# Fitting a minibinder to a charged, helical surface

How does a small protein grip a surface where oily side chains lie among charged ones? Covering the oily groups is favorable, but stripping water from a charge is costly unless a partner replaces it. That was the problem posed by this largely helical site on the core-binding (CB) domain-containing protein of Schaedlerella arabinosiphila.

The target: MTVSRRCQMSKKDTALFWDTAHRYLDHYLKVIRQVSRHTIDSYRDCLNSFINYLDEVGHVSRKTISFHNFEKETLKRYQSWMVTERSLAPKTCNLRMTAIRALLEYAAQEYLWIMPFYTDAW

The starting binder, 91 residues long: SPRLFLELELPDEDGGKISEERKERIKKEIIKALEEEAGIEGVSKSKINIYSYADMGFENDDPDEVAANIMIEGVPDVDIDLDKLEERLAQ

Computed backbone of the complex, before any changes:
Amino acid sequence: MTVSRRCQMSKKDTALFWDTAHRYLDHYLKVIRQVSRHTIDSYRDCLNSFINYLDEVGHVSRKTISFHNFEKETLKRYQSWMVTERSLAPKTCNLRMTAIRALLEYAAQEYLWIMPFYTDAW
Amino acid sequence: SPRLFLELELPDEDGGKISEERKERIKKEIIKALEEEAGIEGVSKSKINIYSYADMGFENDDPDEVAANIMIEGVPDVDIDLDKLEERLAQ
């Protein structure tokens, strides 16, 4: 049944996202890059902020989020929203976008299909 | 390296986290289910990774349930009914 396969692909994409984000923060940054705990916590907070934006504004729940939600237009809307709706300082906005781009860079190394999202995020 | 991804909804028992004891029980059930439902043998517990949003340091969105995000490494490329596997594991 093609419908069942589509449902399985959607769940796979969500689980892939969470596994990738976890390995990025807990292994790649900590062990490979040897980044400080403060920086890892800052990046985690930045990613939490985007995940909350997707849930609250984008209507993308934690159960349906995937790297497809990191497309160029979504990131542009997030940047605009942080400035116009949240009035966040430029340093804060830049840090949050940096955290997103760094996750995409890592994810693209693991999964080639993510590479366009990374290149478009610049 | 092939990876199998699953997501289970579990009752929350530990502030959104999944205890190591609970993870070990789920890993045993996964190994048993892979053998019985898909004929896949020899999957090691060390190849099974289980994390909730809180285990990863992210915010939960449900006060009563925890989403167990599961990744299994080295699963052979066979036709696996993931919905049935997840349904069995949720019991």

Every structure and outcome here was computed, and none was measured in an assay. Each variant carried one mutation and was compared with the parent, the best design up to that point.

## 1. L6M

We began in the binder's first strand, where Leu6 grazed the target's Ala15. With methionine there, the variant was predicted to bind more tightly, and it became the parent. Met6 made the same glancing contact, so the contacts left the gain unexplained.

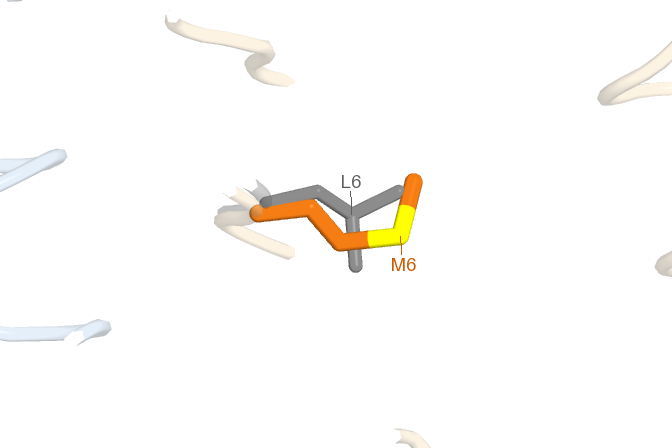
L6M, with no target residue near enough to draw; in all close-ups the old side chain is gray, the new one orange and target residues blue. The close-ups each come from a single predicted structure, whose polar contacts are dashed; a bond that most other predictions lack is treated as absent in the text.

## 2. Y53D

Next, aspartate replaced the binder's Tyr53, a loop residue that lay against the target's Trp18 and Arg62 and hydrogen-bonded to the Arg62 backbone. Predicted binding was far weaker. The variant could not be placed on the target with confidence, but a short, charged side chain plausibly made a poor neighbor for the tryptophan ring.

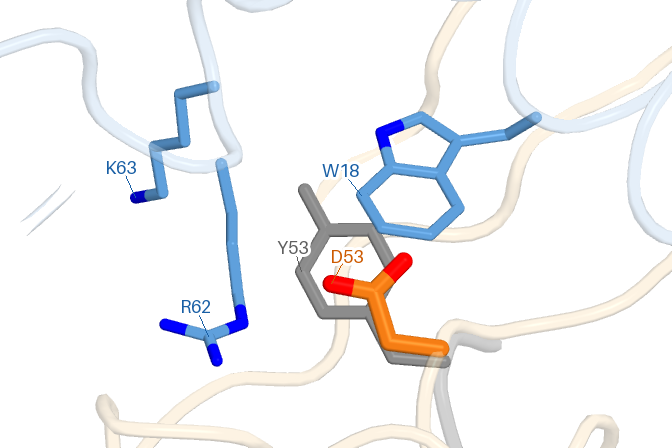
Y53D with the target's Trp18, Arg62 and Lys63.

## 3. Y53E

Glutamate, one carbon longer, then took the place of the same tyrosine beside the target's Trp18 and Arg62. This variant was predicted to bind more weakly. Glu53 still touched Trp18 but not Arg62, and the binder's Asp61 lost its salt bridge to the target's Lys63. The longer chain may have kept the unwelcome charge farther from the ring than aspartate could.

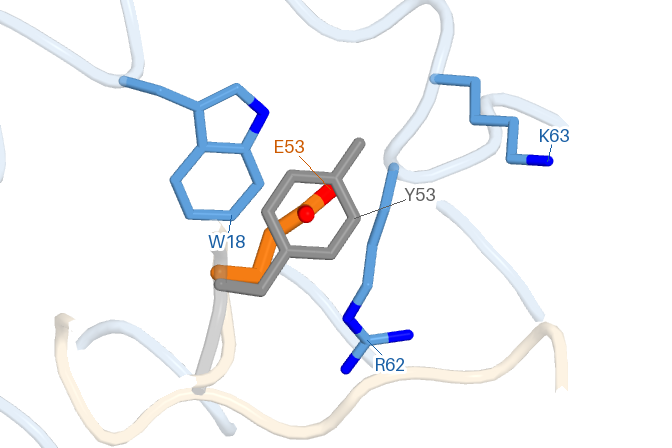
Y53E beside the target's Trp18, Arg62 and Lys63.

## 4. M56W

In the same loop, Met56 rested on the target's Trp18 and His22, with its backbone hydrogen-bonded to Arg44. Tryptophan here made predicted binding much weaker. No reliable arrangement of the complex emerged; perhaps the rigid double ring could not fit where a flexible chain had.

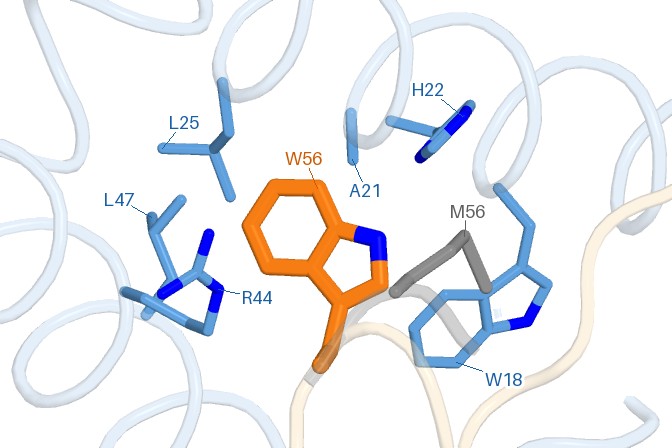
M56W laid onto the parent's pose, among the target's Trp18, Ala21, His22, Leu25, Arg44 and Leu47.

## 5. Y53A

Back at Tyr53, alanine removed the ring that had met the target's Trp18 and Arg62. The variant was predicted to bind more tightly and became the parent.

Ala53 touched only Trp18. Nearby, the binder's Tyr51 gained a hydrogen bond to His22, its Phe58 reached Leu47, and its Glu59 added a hydrogen bond to Asn48. A small, neutral residue may have let the loop settle more closely. The salt bridge from Asp61 to the target's Lys63 vanished here too, so that loss alone could hardly explain the glutamate result.

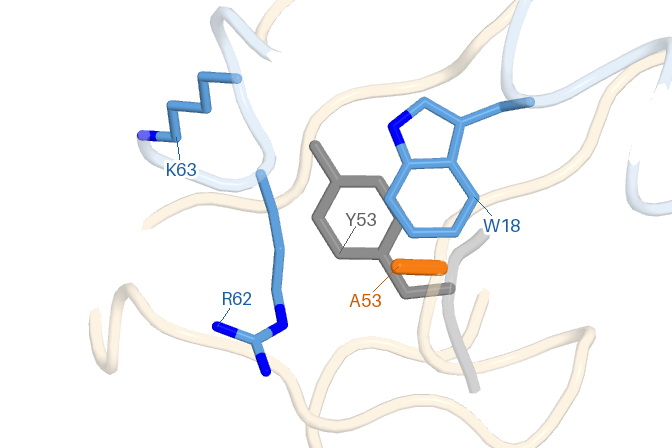
Y53A with the target's Trp18, Arg62 and Lys63.

## 6. F5L

Phe5, on the binder's first strand, lay across the target's Lys12, Ala15, Leu16 and Asp19. Changing it to leucine gave a variant predicted to bind more weakly. Leu5 no longer reached Lys12, and contacts shifted elsewhere, with the binder's Tyr51 losing its hydrogen bond to His22. Leucine kept the oily character but probably covered too little of the helix.

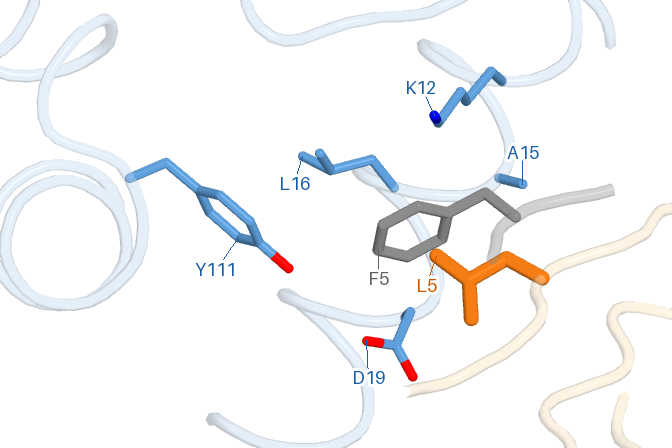
F5L against the target's Lys12, Ala15, Leu16, Asp19 and Tyr111.

## 7. D55E

The binder's Asp55, a loop residue with no lasting target contact, was lengthened to glutamate. Weaker binding was predicted. Glu55 found no steady partner either, but the binder's Glu59 lost side-chain contact with Asn48, and its Asp62 no longer lay against Lys63. The effect may have been indirect, through the shape of the loop.

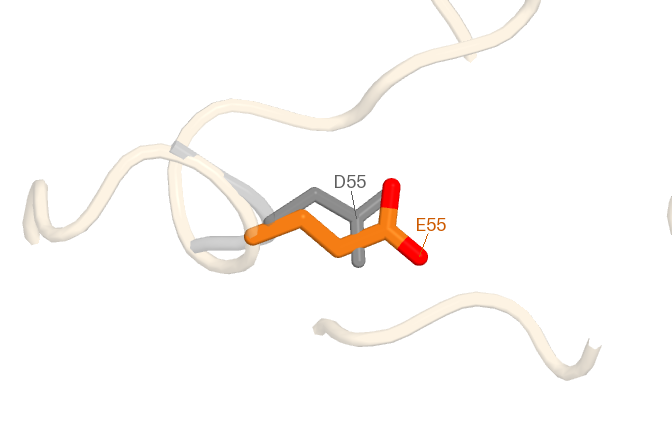
D55E, with no target residue close enough to draw.

## 8. R3A

Alanine replaced Arg3, a first-strand residue that formed a salt bridge with the target's Glu110 and a hydrogen bond with Tyr111, while sitting near the like charge of Arg23. The variant was predicted to bind far more weakly. Ala3 made no stable contact, suggesting that those polar bonds were worth more than any relief from repulsion.

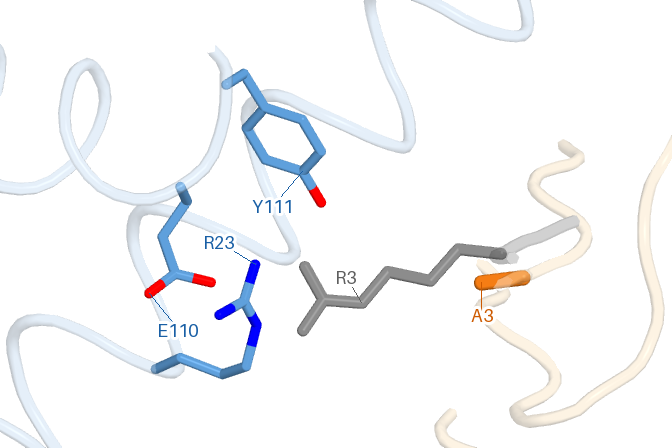
R3A near the target's Arg23, Glu110 and Tyr111.

## 9. M56Q

Glutamine offered a polar chain of similar length in place of Met56, which lay on the target's Trp18 and His22. Predicted binding weakened sharply. Gln56 kept the backbone bond to Arg44 and gained a hydrogen bond to His22, but left Trp18. Together with the tryptophan result, this suggested a need for a side chain both slender and nonpolar.

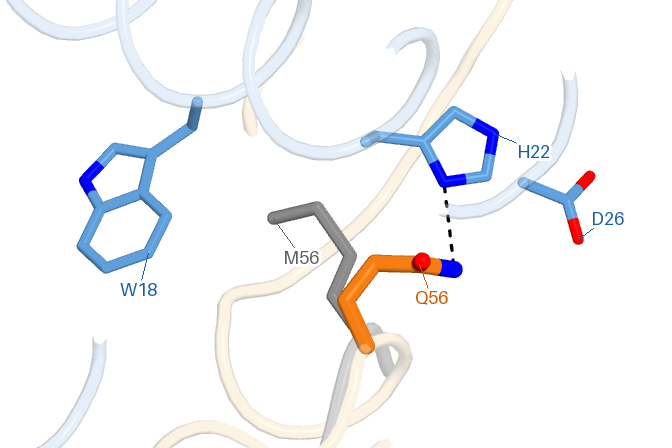
M56Q with the target's Trp18, His22 and Asp26.

## 10. F58I

The binder's loop residue Phe58 nestled among the target's Trp18, Leu25, Arg44, Leu47, Asn48 and Ile51. With isoleucine instead, the design was predicted to bind more weakly. Ile58 fell short of Leu25, Arg44 and Leu47, so the shorter, branched chain probably left part of this pocket empty.

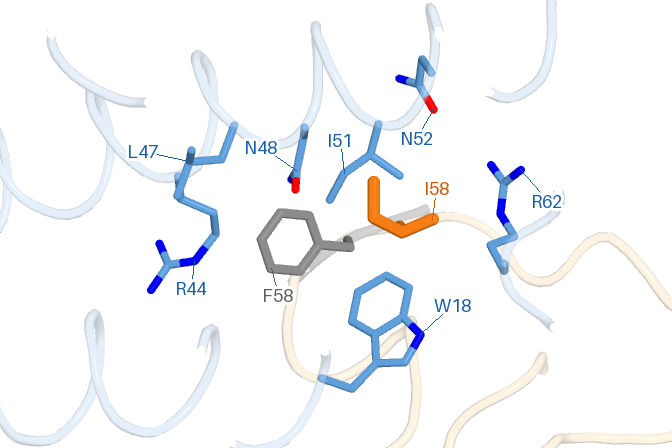
F58I among the target's Trp18, Arg44, Leu47, Asn48, Ile51, Asn52 and Arg62.

## 11. E7Q

Glu7, in the first strand, rested against the target's Lys11 and was changed to its neutral counterpart, glutamine. Tighter binding was predicted, and this variant became the parent. Gln7 stayed on Lys11 and added a hydrogen bond to the backbone of the target's Lys63. An amide can donate to a backbone carbonyl, as a charged carboxylate cannot, which may explain the gain.

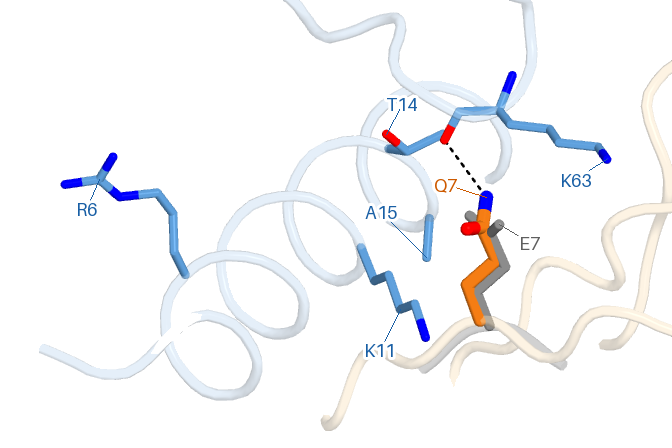
E7Q with the target's Arg6, Lys11, Thr14, Ala15 and Lys63.

## 12. I70V

In the binder's third strand, Ile70 only brushed the target's Ala15. Trimming it to valine left predicted binding about the same, and the parent was kept. Val70 brushed Ala15 too, so the missing methyl group apparently mattered little. The binder's Glu59 lost side-chain contacts with Asn48 and Asn52, without evident cost.

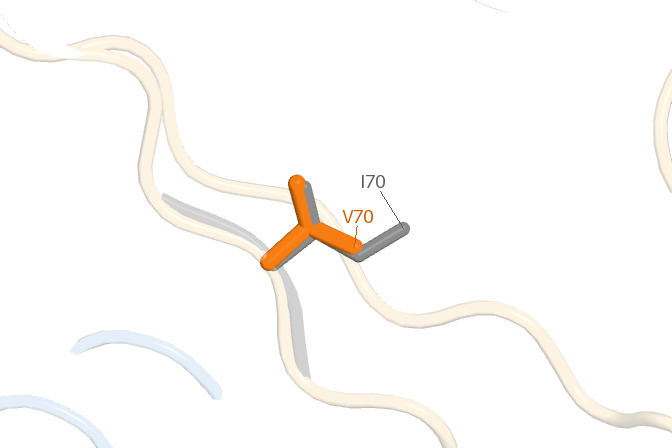
I70V, with no target residue within drawing range.

## 13. M71H

Its neighbor Met71, which leaned on the target's Asp19, was changed to histidine. The variant was predicted to bind much more weakly. Yet His71 kept that contact and added a hydrogen bond to Asp19. The contacts did not account for the drop, though a stiff, polar ring may have been harder to accommodate.

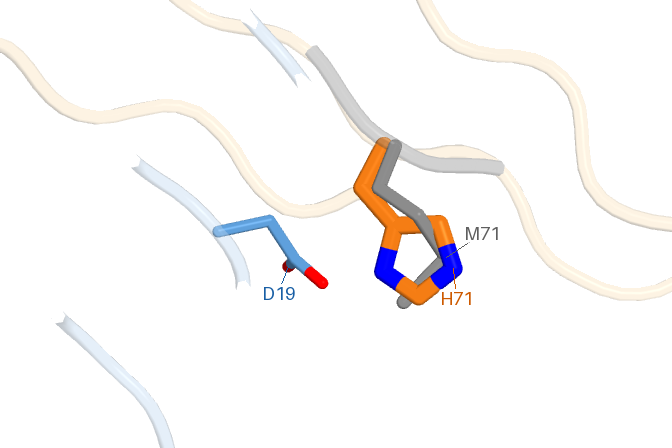
M71H beside the target's Asp19.

## 14. E65D

Glu65, also in the third strand, formed a salt bridge with the target's Lys63 and was shortened to aspartate. Predicted binding was essentially unchanged, so the parent stayed. Asp65 scarcely reached the lysine. The bridge may have been dispensable because other acidic binder residues also lay near Lys63.

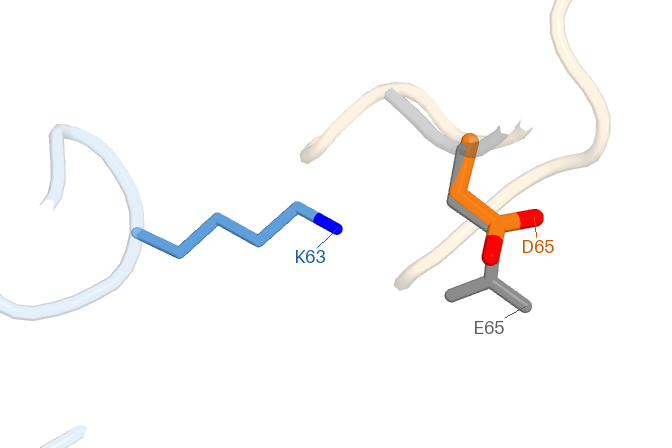
E65D beside the target's Lys63.

## 15. F5E

Glutamate then replaced Phe5, the ring spanning the target's Lys12, Ala15, Leu16 and Asp19. Far weaker binding was predicted. Glu5 touched only Lys12, and the binder's Arg3 lost its salt bridge to Glu110. Where leucine had preserved some nonpolar cover, glutamate probably gave it up and brought a like charge toward Asp19.

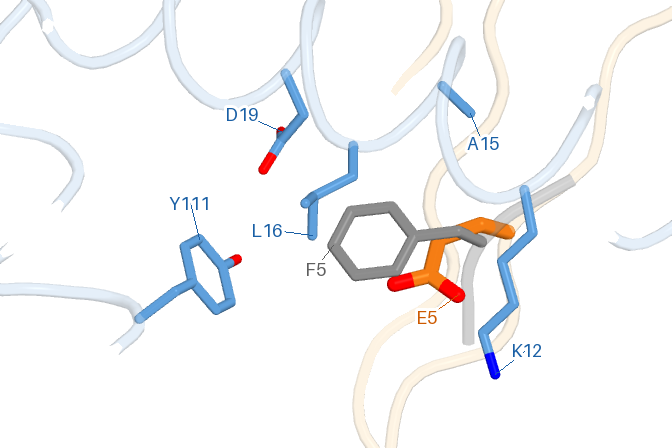
F5E with the target's Lys12, Ala15, Leu16, Asp19 and Tyr111.

## 16. R3L

Leucine was placed at Arg3, the binder's link to the target's Glu110 and Tyr111. This variant was predicted to bind far more weakly. Leu3 merely grazed Tyr111, and the binder's Gln7 lost contact with Lys11. As with alanine, the missing charge and hydrogen-bond donors were the likely cause; nonpolar bulk did not compensate.

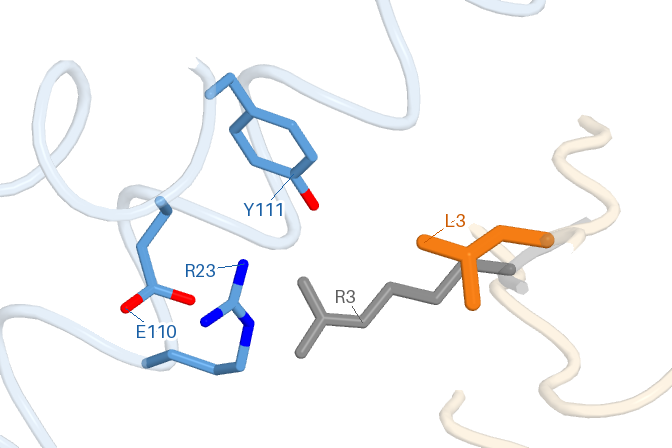
R3L near the target's Arg23, Glu110 and Tyr111.

## What this target wants from a binder

The best design carried L6M, Y53A and E7Q. It had a confidently modelled interface and was predicted to bind far more tightly than the starting binder.

Its sequence: SPRLFMQLELPDEDGGKISEERKERIKKEIIKALEEEAGIEGVSKSKINIYSAADMGFENDDPDEVAANIMIEGVPDVDIDLDKLEERLAQ

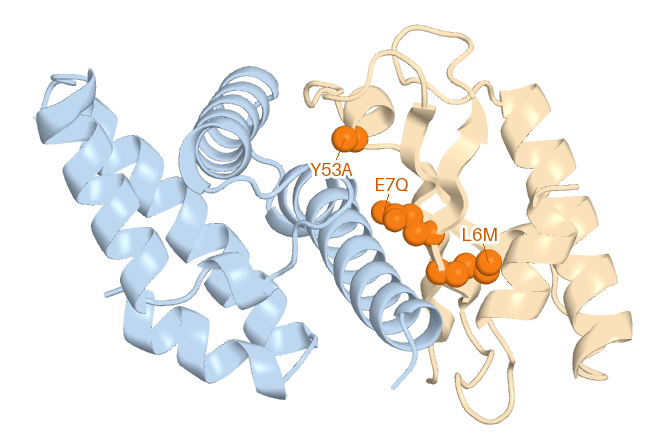
The final complex, with the target pale blue, the binder pale orange and side chains that differ from the start as orange spheres.

Around the target's Trp18, the predictions favored closely fitted nonpolar residues: an aromatic Phe58 reaching toward Leu25 and Leu47, a flexible Met56, and a small, neutral Ala53. Along the first strand, they favored a broad ring at position 5 over the target's Ala15 and Leu16, arginine at 3 for Glu110 and Tyr111, and an amide at 7 for the Lys63 backbone. Methionine at 6 and 71 and aspartate at 55 were also preferred, for less clear reasons, while positions 65 and 70 tolerated slight shortening.

The predictions argued against acids at binder positions 5 and 53, a bulky ring at 56, smaller side chains at 5 and 58, and nonpolar replacements for Arg3. They also argued against trading methionine for a polar residue at 56 or 71, even when the trade added a hydrogen bond.